Designing a nanobody against a glycoside hydrolase family 2 domain-containing protein

How can a binder grip a surface made mostly of small side chains? This site on a glycoside hydrolase family 2 domain-containing protein offers alanine, glycine, serine, threonine and valine, with little charge apart from a lysine. The binder is a nanobody, with three variable loops (CDR1, CDR2 and CDR3) on a framework.

Target sequence: MVIKVLAAESDLTAASNVGNATLVRLYNGHSAVSVITRKDSGGNVIGSATVLNGAVEVFEKNATDTLTASAGGASVKVVKIAFTR

Starting nanobody: QVKLQESGGGLVQPGGSLRLSCASSVPIFRFFYMGWYRQAPGKQRELVAGISSDGSTNYADSVKGRFTISRDDAKNTVFLQMNSLTTEDTAVYYCNADSVVGGKYSEYWGQGTQVTVSS

Modelled complex:
């Protein structure tokens, strides 16, 4: 799987829609698990996922949906991406 | 058992200020994220401001520079200072909080407080 990185990495110290991304690459650099929660723009929880220390996940979401990290948000790195063919 | 209670809403003239409070029945250090949302008549509820447990904040573009979210852990309260209000800020304002306990995510909502900006 090949990705295009479309922006600079940022963190999840605060809730973020990651530059209105529909695809987000997330790296958990926190020393423990972090639960990543997806909410729509109205604050309704759509779902959450436990992400282990050192794990990389790719999340699809609606552009305005936000992500939050339950722990270690300064060490949780996110970036807007697209898949190549 | 967790209760969030908003207060401080009311009627105010354009250009005025209000300070909303969200009191929690439990210590707010239990929540990794707290936020204010608002819903105007006929509109979808929208995020206004949020604050993480480490104090980091985020704001909707429409309120940046006018509203300030803050927290007081000793009082178990999150505040929203609203300055330079316009009629477009008229809405019910809701407090929201998120927690993870034993790997389980939970969220909590207050019942809302009305803010009316009218001349």
């Amino acid at each position: 799987m090949v990705i295009k990185v479309l922006a600079a990495e940022s963190d999840l110290t605060a809730a973020s829609n990651v530059g209105n991304a529909t695809l987000v690459r997330l790296y958990n650099g926190h020393s423990a698990v972090s639960v990543i929660t997806r909410k729509d723009s109205g604050g309704n929880v759509i779902g959450s996922a436990t992400v282990l220390n050192g794990a990389v996940e790719v999340f699809e979401k609606n552009a305005t949906d936000t992500l939050t990290a339950s722990a270690g948000g300064a060490s949780v790195k996110v970036v807007k991406i697209a898949f190549t063919r | 058992q967790v209760k969030l209670q908003e207060s401080g809403g009311g009627l105010v003239q354009p250009g005025g200020s209000l300070r909303l409070s969200c009191a929690s029945s439990v210590p707010i250090f239990r929540f990794f994220y707290m936020g204010w949302y608002r819903q105007a008549p006929g509109k979808q509820r929208e995020l206004v401001a949020g604050i993480s447990s480490d104090g980091s904040t985020n704001y909707a573009d429409s309120v940046k520079g006018r509203f300030t979210i803050s927290r007081d852990d000793a009082k178990n309260t999150v505040f929203l200072q609203m300055n330079s209000l316009t009629t477009e800020d008229t809405a019910v304002y809701y407090c929201n909080a998120d927690s993870v306990v034993g790997g389980k995510y939970s969220e909590y909502w207050g019942q809302g407080t009305q803010v009316t900006v009218s001349s």

Every structure here is a model, and every verdict on binding is a prediction drawn from the modeled interface, not a measurement. Numbering runs sequentially along each chain, with no antibody scheme. Edits are always in the nanobody, and target residues are marked as such. Each candidate is built on the current lead, initially the starting design, and its edits carry forward only if it takes the lead.

1. Does the D54E candidate retain less predicted affinity than the current lead? No, it retains about the same. In CDR2, D54 only grazes target T13. Glutamate keeps the negative charge and adds a carbon of reach, but finds no steady partner, so little appears to be gained or lost.

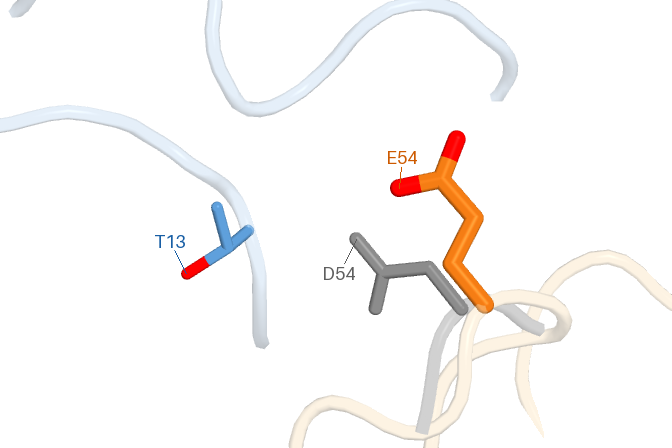
D54E near target T13, with the old side chain gray, the new one orange and target residues blue. Dashes in these pictures mark polar contacts in a single prediction; the discussion ignores those that don't recur across predictions.

2. Can N58F out-bind the current lead in the model? No, it falls far short. N58 in CDR2 rests against target A14, whereas phenylalanine only skims target A14 and A15. A rigid ring may fit this loop less well than a compact amide, even though alanine is a nonpolar partner.

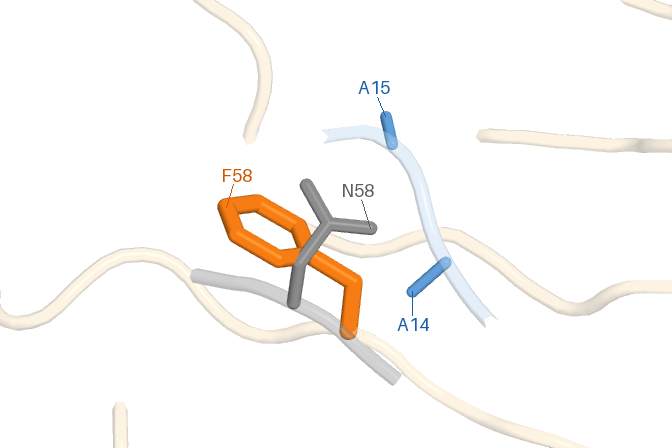
N58F beside target A14 and A15.

3. Is Y33I + N58E + Y105T predicted to bind better, worse or the same as the current lead? Much worse. Y33 in CDR1 lies against target A15 and T68, while isoleucine touches target A14 instead. E58 keeps target A14 and adds A15, including a backbone hydrogen bond. Y105 in CDR3 covers target T37 and V45, while threonine only hydrogen-bonds to T37. The new bonds seem a poor trade for two broad rings, though no edit is isolated here.

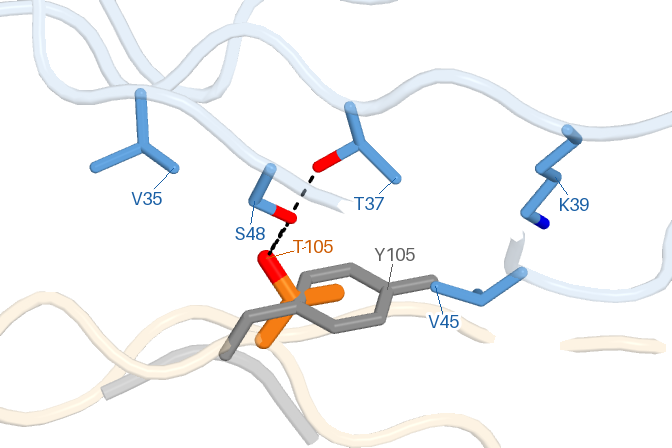
Y105T with target V35, T37, K39, V45 and S48.

4. Does D98T retain less computed affinity than the current lead? Yes, far less. D98 in CDR3 forms a salt bridge with target K39. Threonine has no charge to offer the lysine, and the candidate cannot be placed reliably on the target. This suggests that the charge pair anchors the interface.

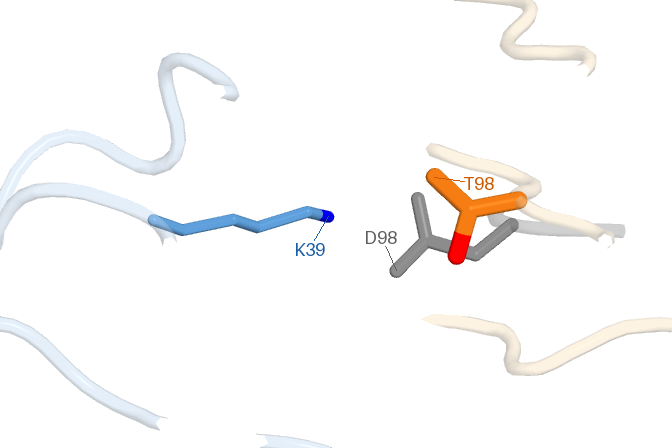
D98T and target K39.

5. Is Y33I alone expected to out-bind the current lead? No, it falls well short. Without the tyrosine against target A15 and T68, the model finds no trustworthy binding arrangement. Short, branched isoleucine probably cannot cover the same surface. This edit could by itself account for the drop in candidate 3.

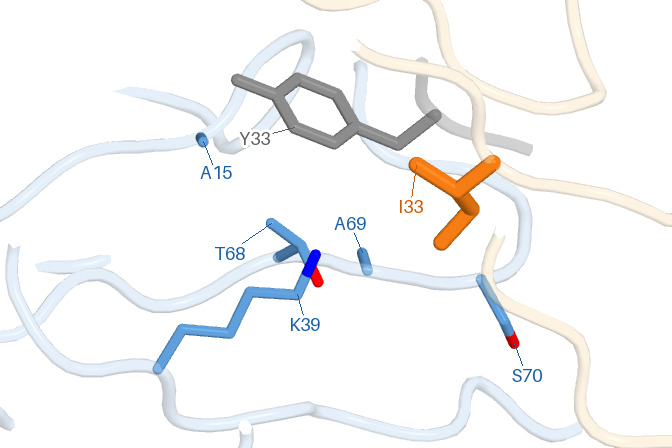
Y33I with target A15, K39, T68, A69 and S70.

6. Is predicted binding better, worse or the same with F29S + S56G + G102R? Better, and this becomes the current lead. Position 29 in CDR1 and position 102 in CDR3 have no steady target contact before or after. In CDR2, S56 leans on target T13, while glycine just brushes target T13 and A14. These contacts do not explain the gain, and all three edits carry forward without individual credit.

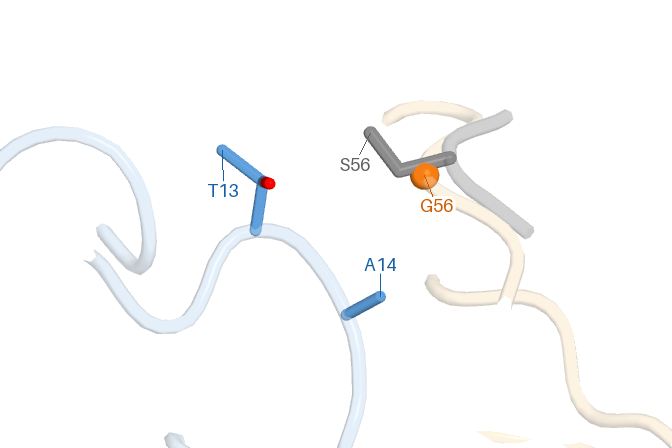
S56G beside target T13 and A14.

7. Does G56F + V100L hold less predicted affinity than the current lead? No, it holds about as much. F56 settles against target T13, which glycine hardly reaches. V100 in CDR3 touches target V35 and S70, while leucine keeps only V35. Elsewhere, nanobody Y33 gains target A14, and nanobody S52 loses its hydrogen bond to the backbone of target T13. The gains and losses may cancel.

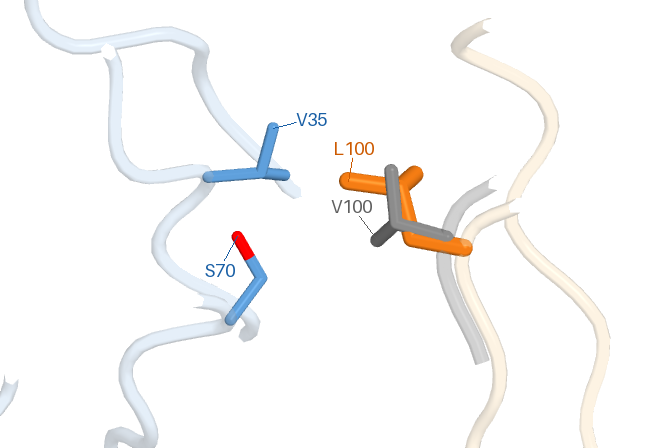
V100L with target V35 and S70.

8. Can F32L + S52K + N58F beat the current lead in predicted binding? No, it trails by a wide margin. In the lead, F32 in CDR1 lies on target A69 and S70, S52 in CDR2 bonds to the backbone of target T13, and N58 touches target A15. The candidate's placement is too uncertain to show new contacts. N58F is already costly alone in candidate 2, so the other edits cannot be judged.

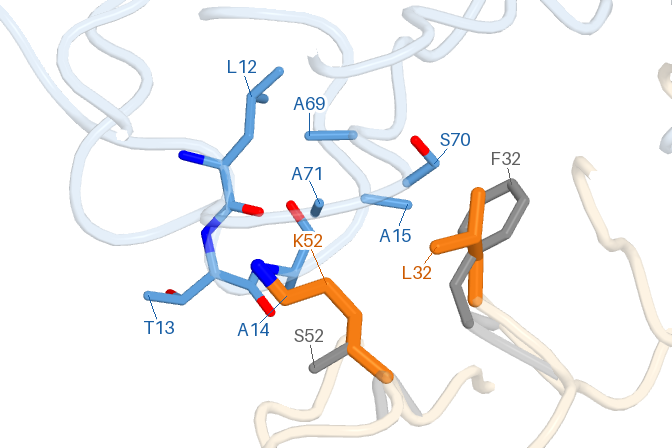
F32L and S52K, laid onto the earlier design's pose, near target T13, A14, A15, A69 and S70.

9. Does F32I + Y33F come out better, worse or the same in modeled binding? Far worse. These CDR1 neighbors normally cover target A69 and S70 (from F32) and target A15 and T68 (from Y33). The edits remove a ring from one and a hydroxyl from the other, and no dependable complex emerges. Either loss, or both, could be responsible.

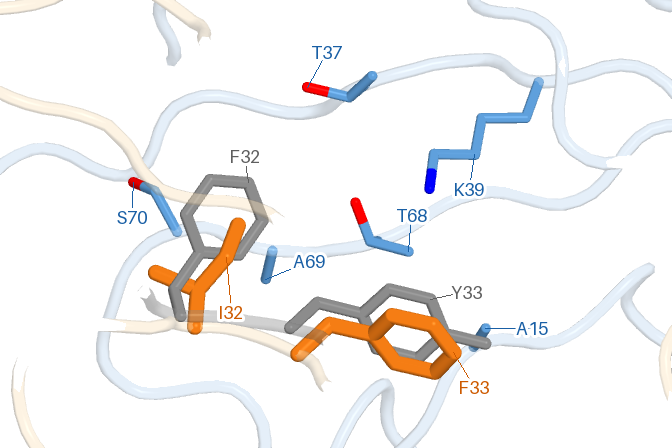
F32I and Y33F with target A15, T37, K39, T68, A69 and S70.

10. Does Y33E retain less predicted affinity than the current lead? Yes, much less. Where tyrosine presses against target A15 and T68, glutamate makes only glancing contact with A15. A carboxylate is costly to pull out of water and offers little nonpolar surface. Together with Y33I, this points to a need for a broad ring here.

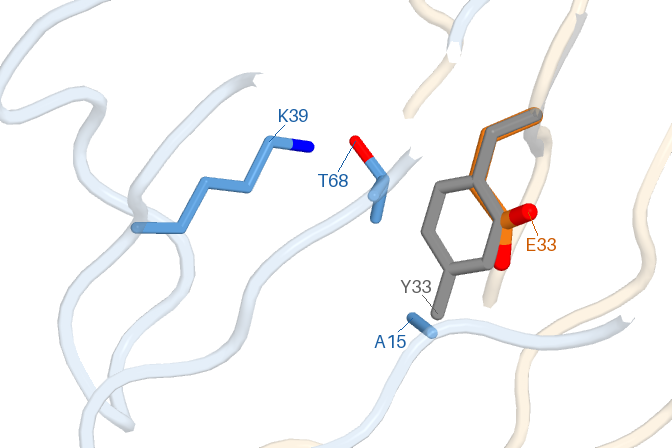
Y33E with target A15, K39 and T68.

11. Can F32S + G56S + V100P out-bind the current lead in the model? No, it falls far behind. The edits replace the ring on target A69 and S70, the glycine near target T13 and A14, and the valine on target V35 and S70. The resulting complex is too uncertain to read. Lost nonpolar surface and a proline constraining CDR3 are both plausible causes.

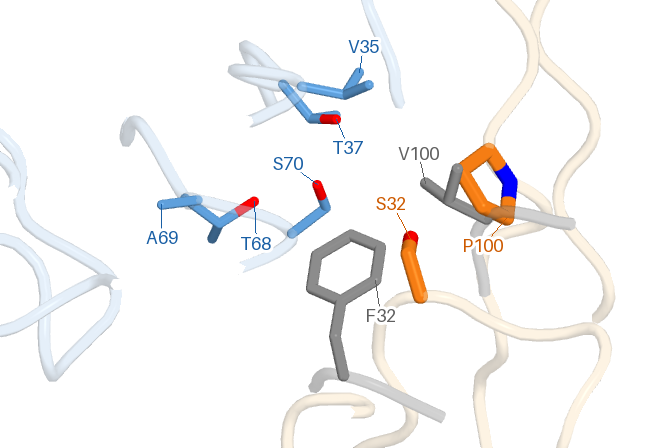
F32S and V100P with target V35, T37, T68, A69 and S70.

12. Is D54E, made on the current lead, predicted to be better, worse or the same? Better, and it takes the lead. Aspartate still only grazes target T13, but glutamate now hydrogen-bonds to the backbone of target G73. Its extra length plausibly lets it reach a backbone that glycine leaves accessible. The same edit ties in candidate 1, so its value seems to depend on the edits inherited from candidate 6, perhaps nearby S56G.

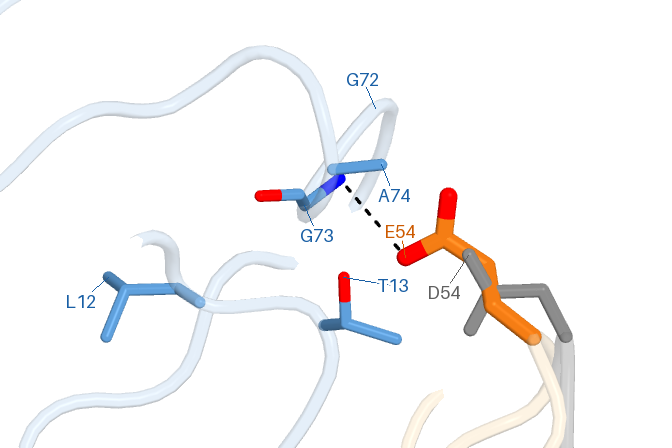
D54E with target L12, T13, G72, G73 and A74.

13. Does G56L keep less computed affinity than the current lead? Yes, a great deal less. Glycine sits lightly by target T13 and A14, while leucine contacts target T13, G73 and A74. Nanobody Y33 and S52 both gain target A14, and nanobody E54 gains a bond to the backbone of target G72, but S52 loses its bond to target T13. That bond also goes in the tie of candidate 7, so the contacts leave this drop largely unexplained.

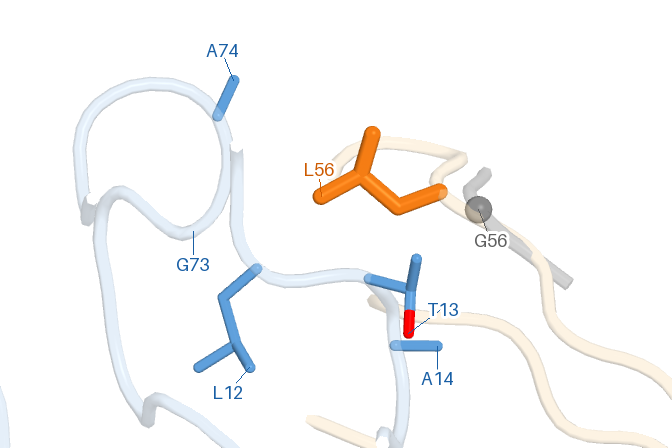
G56L with target L12, T13, A14, G73 and A74.

14. Is S52L expected to out-bind the current lead? No, it falls short. Leucine trades serine's hydrogen bond to the backbone of target T13 for nonpolar contact with target T13 and A14. Nanobody E54 gains a bond to the backbone of target G72, and nanobody E107 gains target V45, but nanobody Y33 loses both target A15 and T68. The added bulk may dislodge that tyrosine.

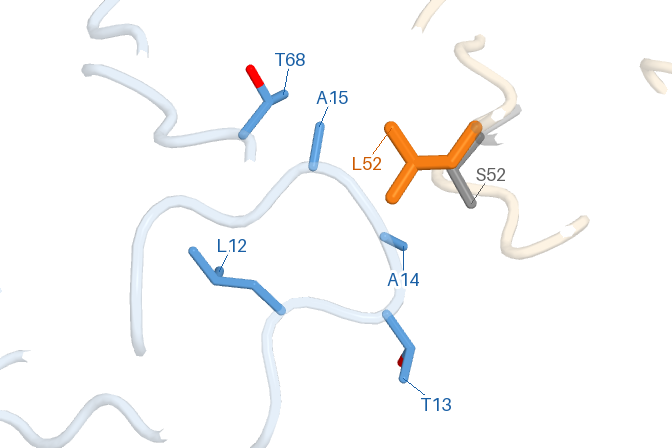
S52L with target L12, T13, A14, A15 and T68.

15. Is modeled binding better, worse or the same with G103L + E107N? Better, and both CDR3 edits join the current lead. G103 has no steady contact, whereas leucine reaches target V33. E107 only brushes target G43 and V45, whereas asparagine sits against V45. A nonpolar side chain and an uncharged one both make chemical sense beside valines, though their contributions cannot be separated.

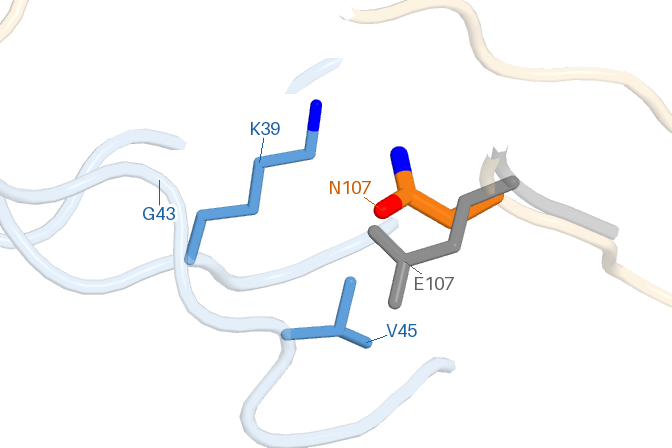
E107N with target K39, G43 and V45.

16. Does F32L + T57L + V100F retain less predicted affinity than the current lead? Yes, far less. F32 now spans target T68, A69 and S70, while leucine keeps only S70. Position 57 in CDR2 grazes target A14 either way, and F100 keeps valine's contacts with target V35 and S70. Nanobody E54 also slips off target G72, and nanobody L103 off target V33. Reduced coverage at position 32 is a plausible cause, but is not isolated.

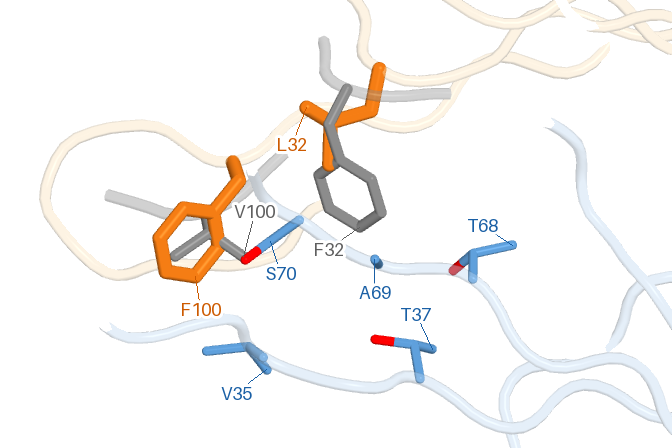
F32L and V100F with target V35, T37, T68, A69 and S70.

17. Can Y33F + G56E + Y105N surpass the current lead in computed binding? No, it comes up short. F33 preserves the contacts with target A15 and T68, and E56, like glycine, scarcely meets target T13 and A14. N105 swaps the ring's coverage of target T37 and V45 for a hydrogen bond to T37. Nanobody N58 gains a bond to the backbone of target A15, and nanobody L103 gains target V35, but nanobody E54 loses target G72 and G73. The cost may lie more in these losses than at position 33.

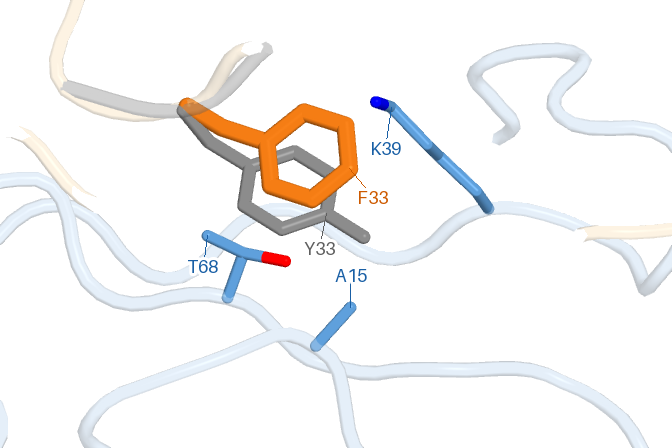
Y33F with target A15, K39 and T68.

18. Is G56Y predicted to bind better, worse or the same as the current lead? About the same. Tyrosine rests on target T13 more fully than glycine does, and nanobody Y33 gains target A14. In exchange, nanobody S52 loses its bond to target T13, and nanobody E54 loses its contact with target G72 and its bond to G73. As in candidate 7, a ring here appears to redistribute contacts without net benefit.

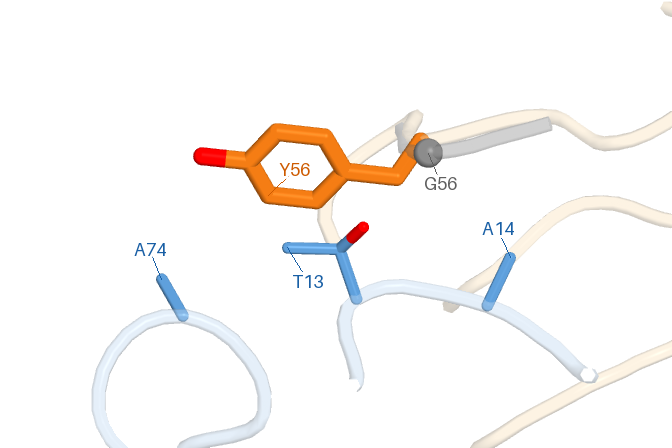
G56Y with target T13, A14 and A74.

19. Does G56F + N58L + V100D retain less modeled affinity than the current lead? Yes, much less. F56 meets target T13, while L58 keeps target A15 but gives up A14. D100 keeps target V35 and S70 and adds a hydrogen bond to S70. Nanobody Y33 gains target A14, but nanobody E54 leaves target G72, S52 loses its bond to target T13, and framework L47 loses its backbone bond to target S41. Since rings at 56 can tie, suspicion falls on the loss of N58 or on placing a charge against a valine.

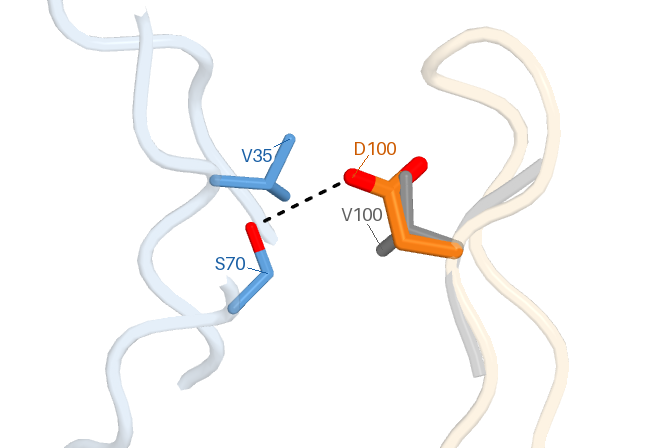
V100D with target V35 and S70.

The best design overall is candidate 15, carrying F29S + D54E + S56G + G102R + G103L + E107N. It is predicted to bind far better than the starting nanobody, and its interface is modeled with confidence.

Final nanobody: QVKLQESGGGLVQPGGSLRLSCASSVPISRFFYMGWYRQAPGKQRELVAGISSEGGTNYADSVKGRFTISRDDAKNTVFLQMNSLTTEDTAVYYCNADSVVRLKYSNYWGQGTQVTVSS

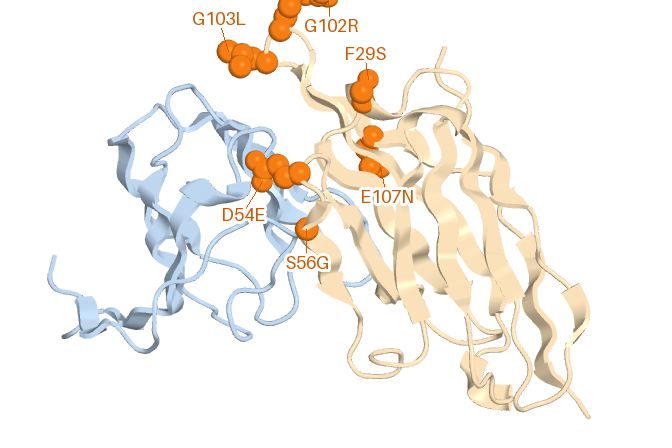
The final complex, with the target pale blue, the nanobody pale orange and side chains that differ from the start shown as orange spheres.

What does this target want from a binder? The predictions favor broad rings over its small side chains: F32 on target T68, A69 and S70, Y33 on target A15 and T68, and Y105 on target T37 and V45. The case is clearest for Y33, since the others change only alongside further edits. They also favor a negative charge at 98 facing target K39, to which nanobody N96 hydrogen-bonds.

In CDR2, the predictions favor compact polar residues at 52 and 58 along target T13 to A15, and, in the final background, a glutamate at 54 that reaches the backbone of target G73 and A74. Glycine suffices at 56. In CDR3, nonpolar V100 and L103 and uncharged N107 meet target V35, V33 and V45 respectively. Framework Y37, R45, L47 and W109 hold the target loop from S41 to N44, although no edit tests them.

The predictions argue against isoleucine or glutamate at 33, threonine at 98, phenylalanine at 58, and leucine at 52 or 56. Throughout, they favor keeping the ring contacts and the salt bridge intact, since an added contact often costs an existing one.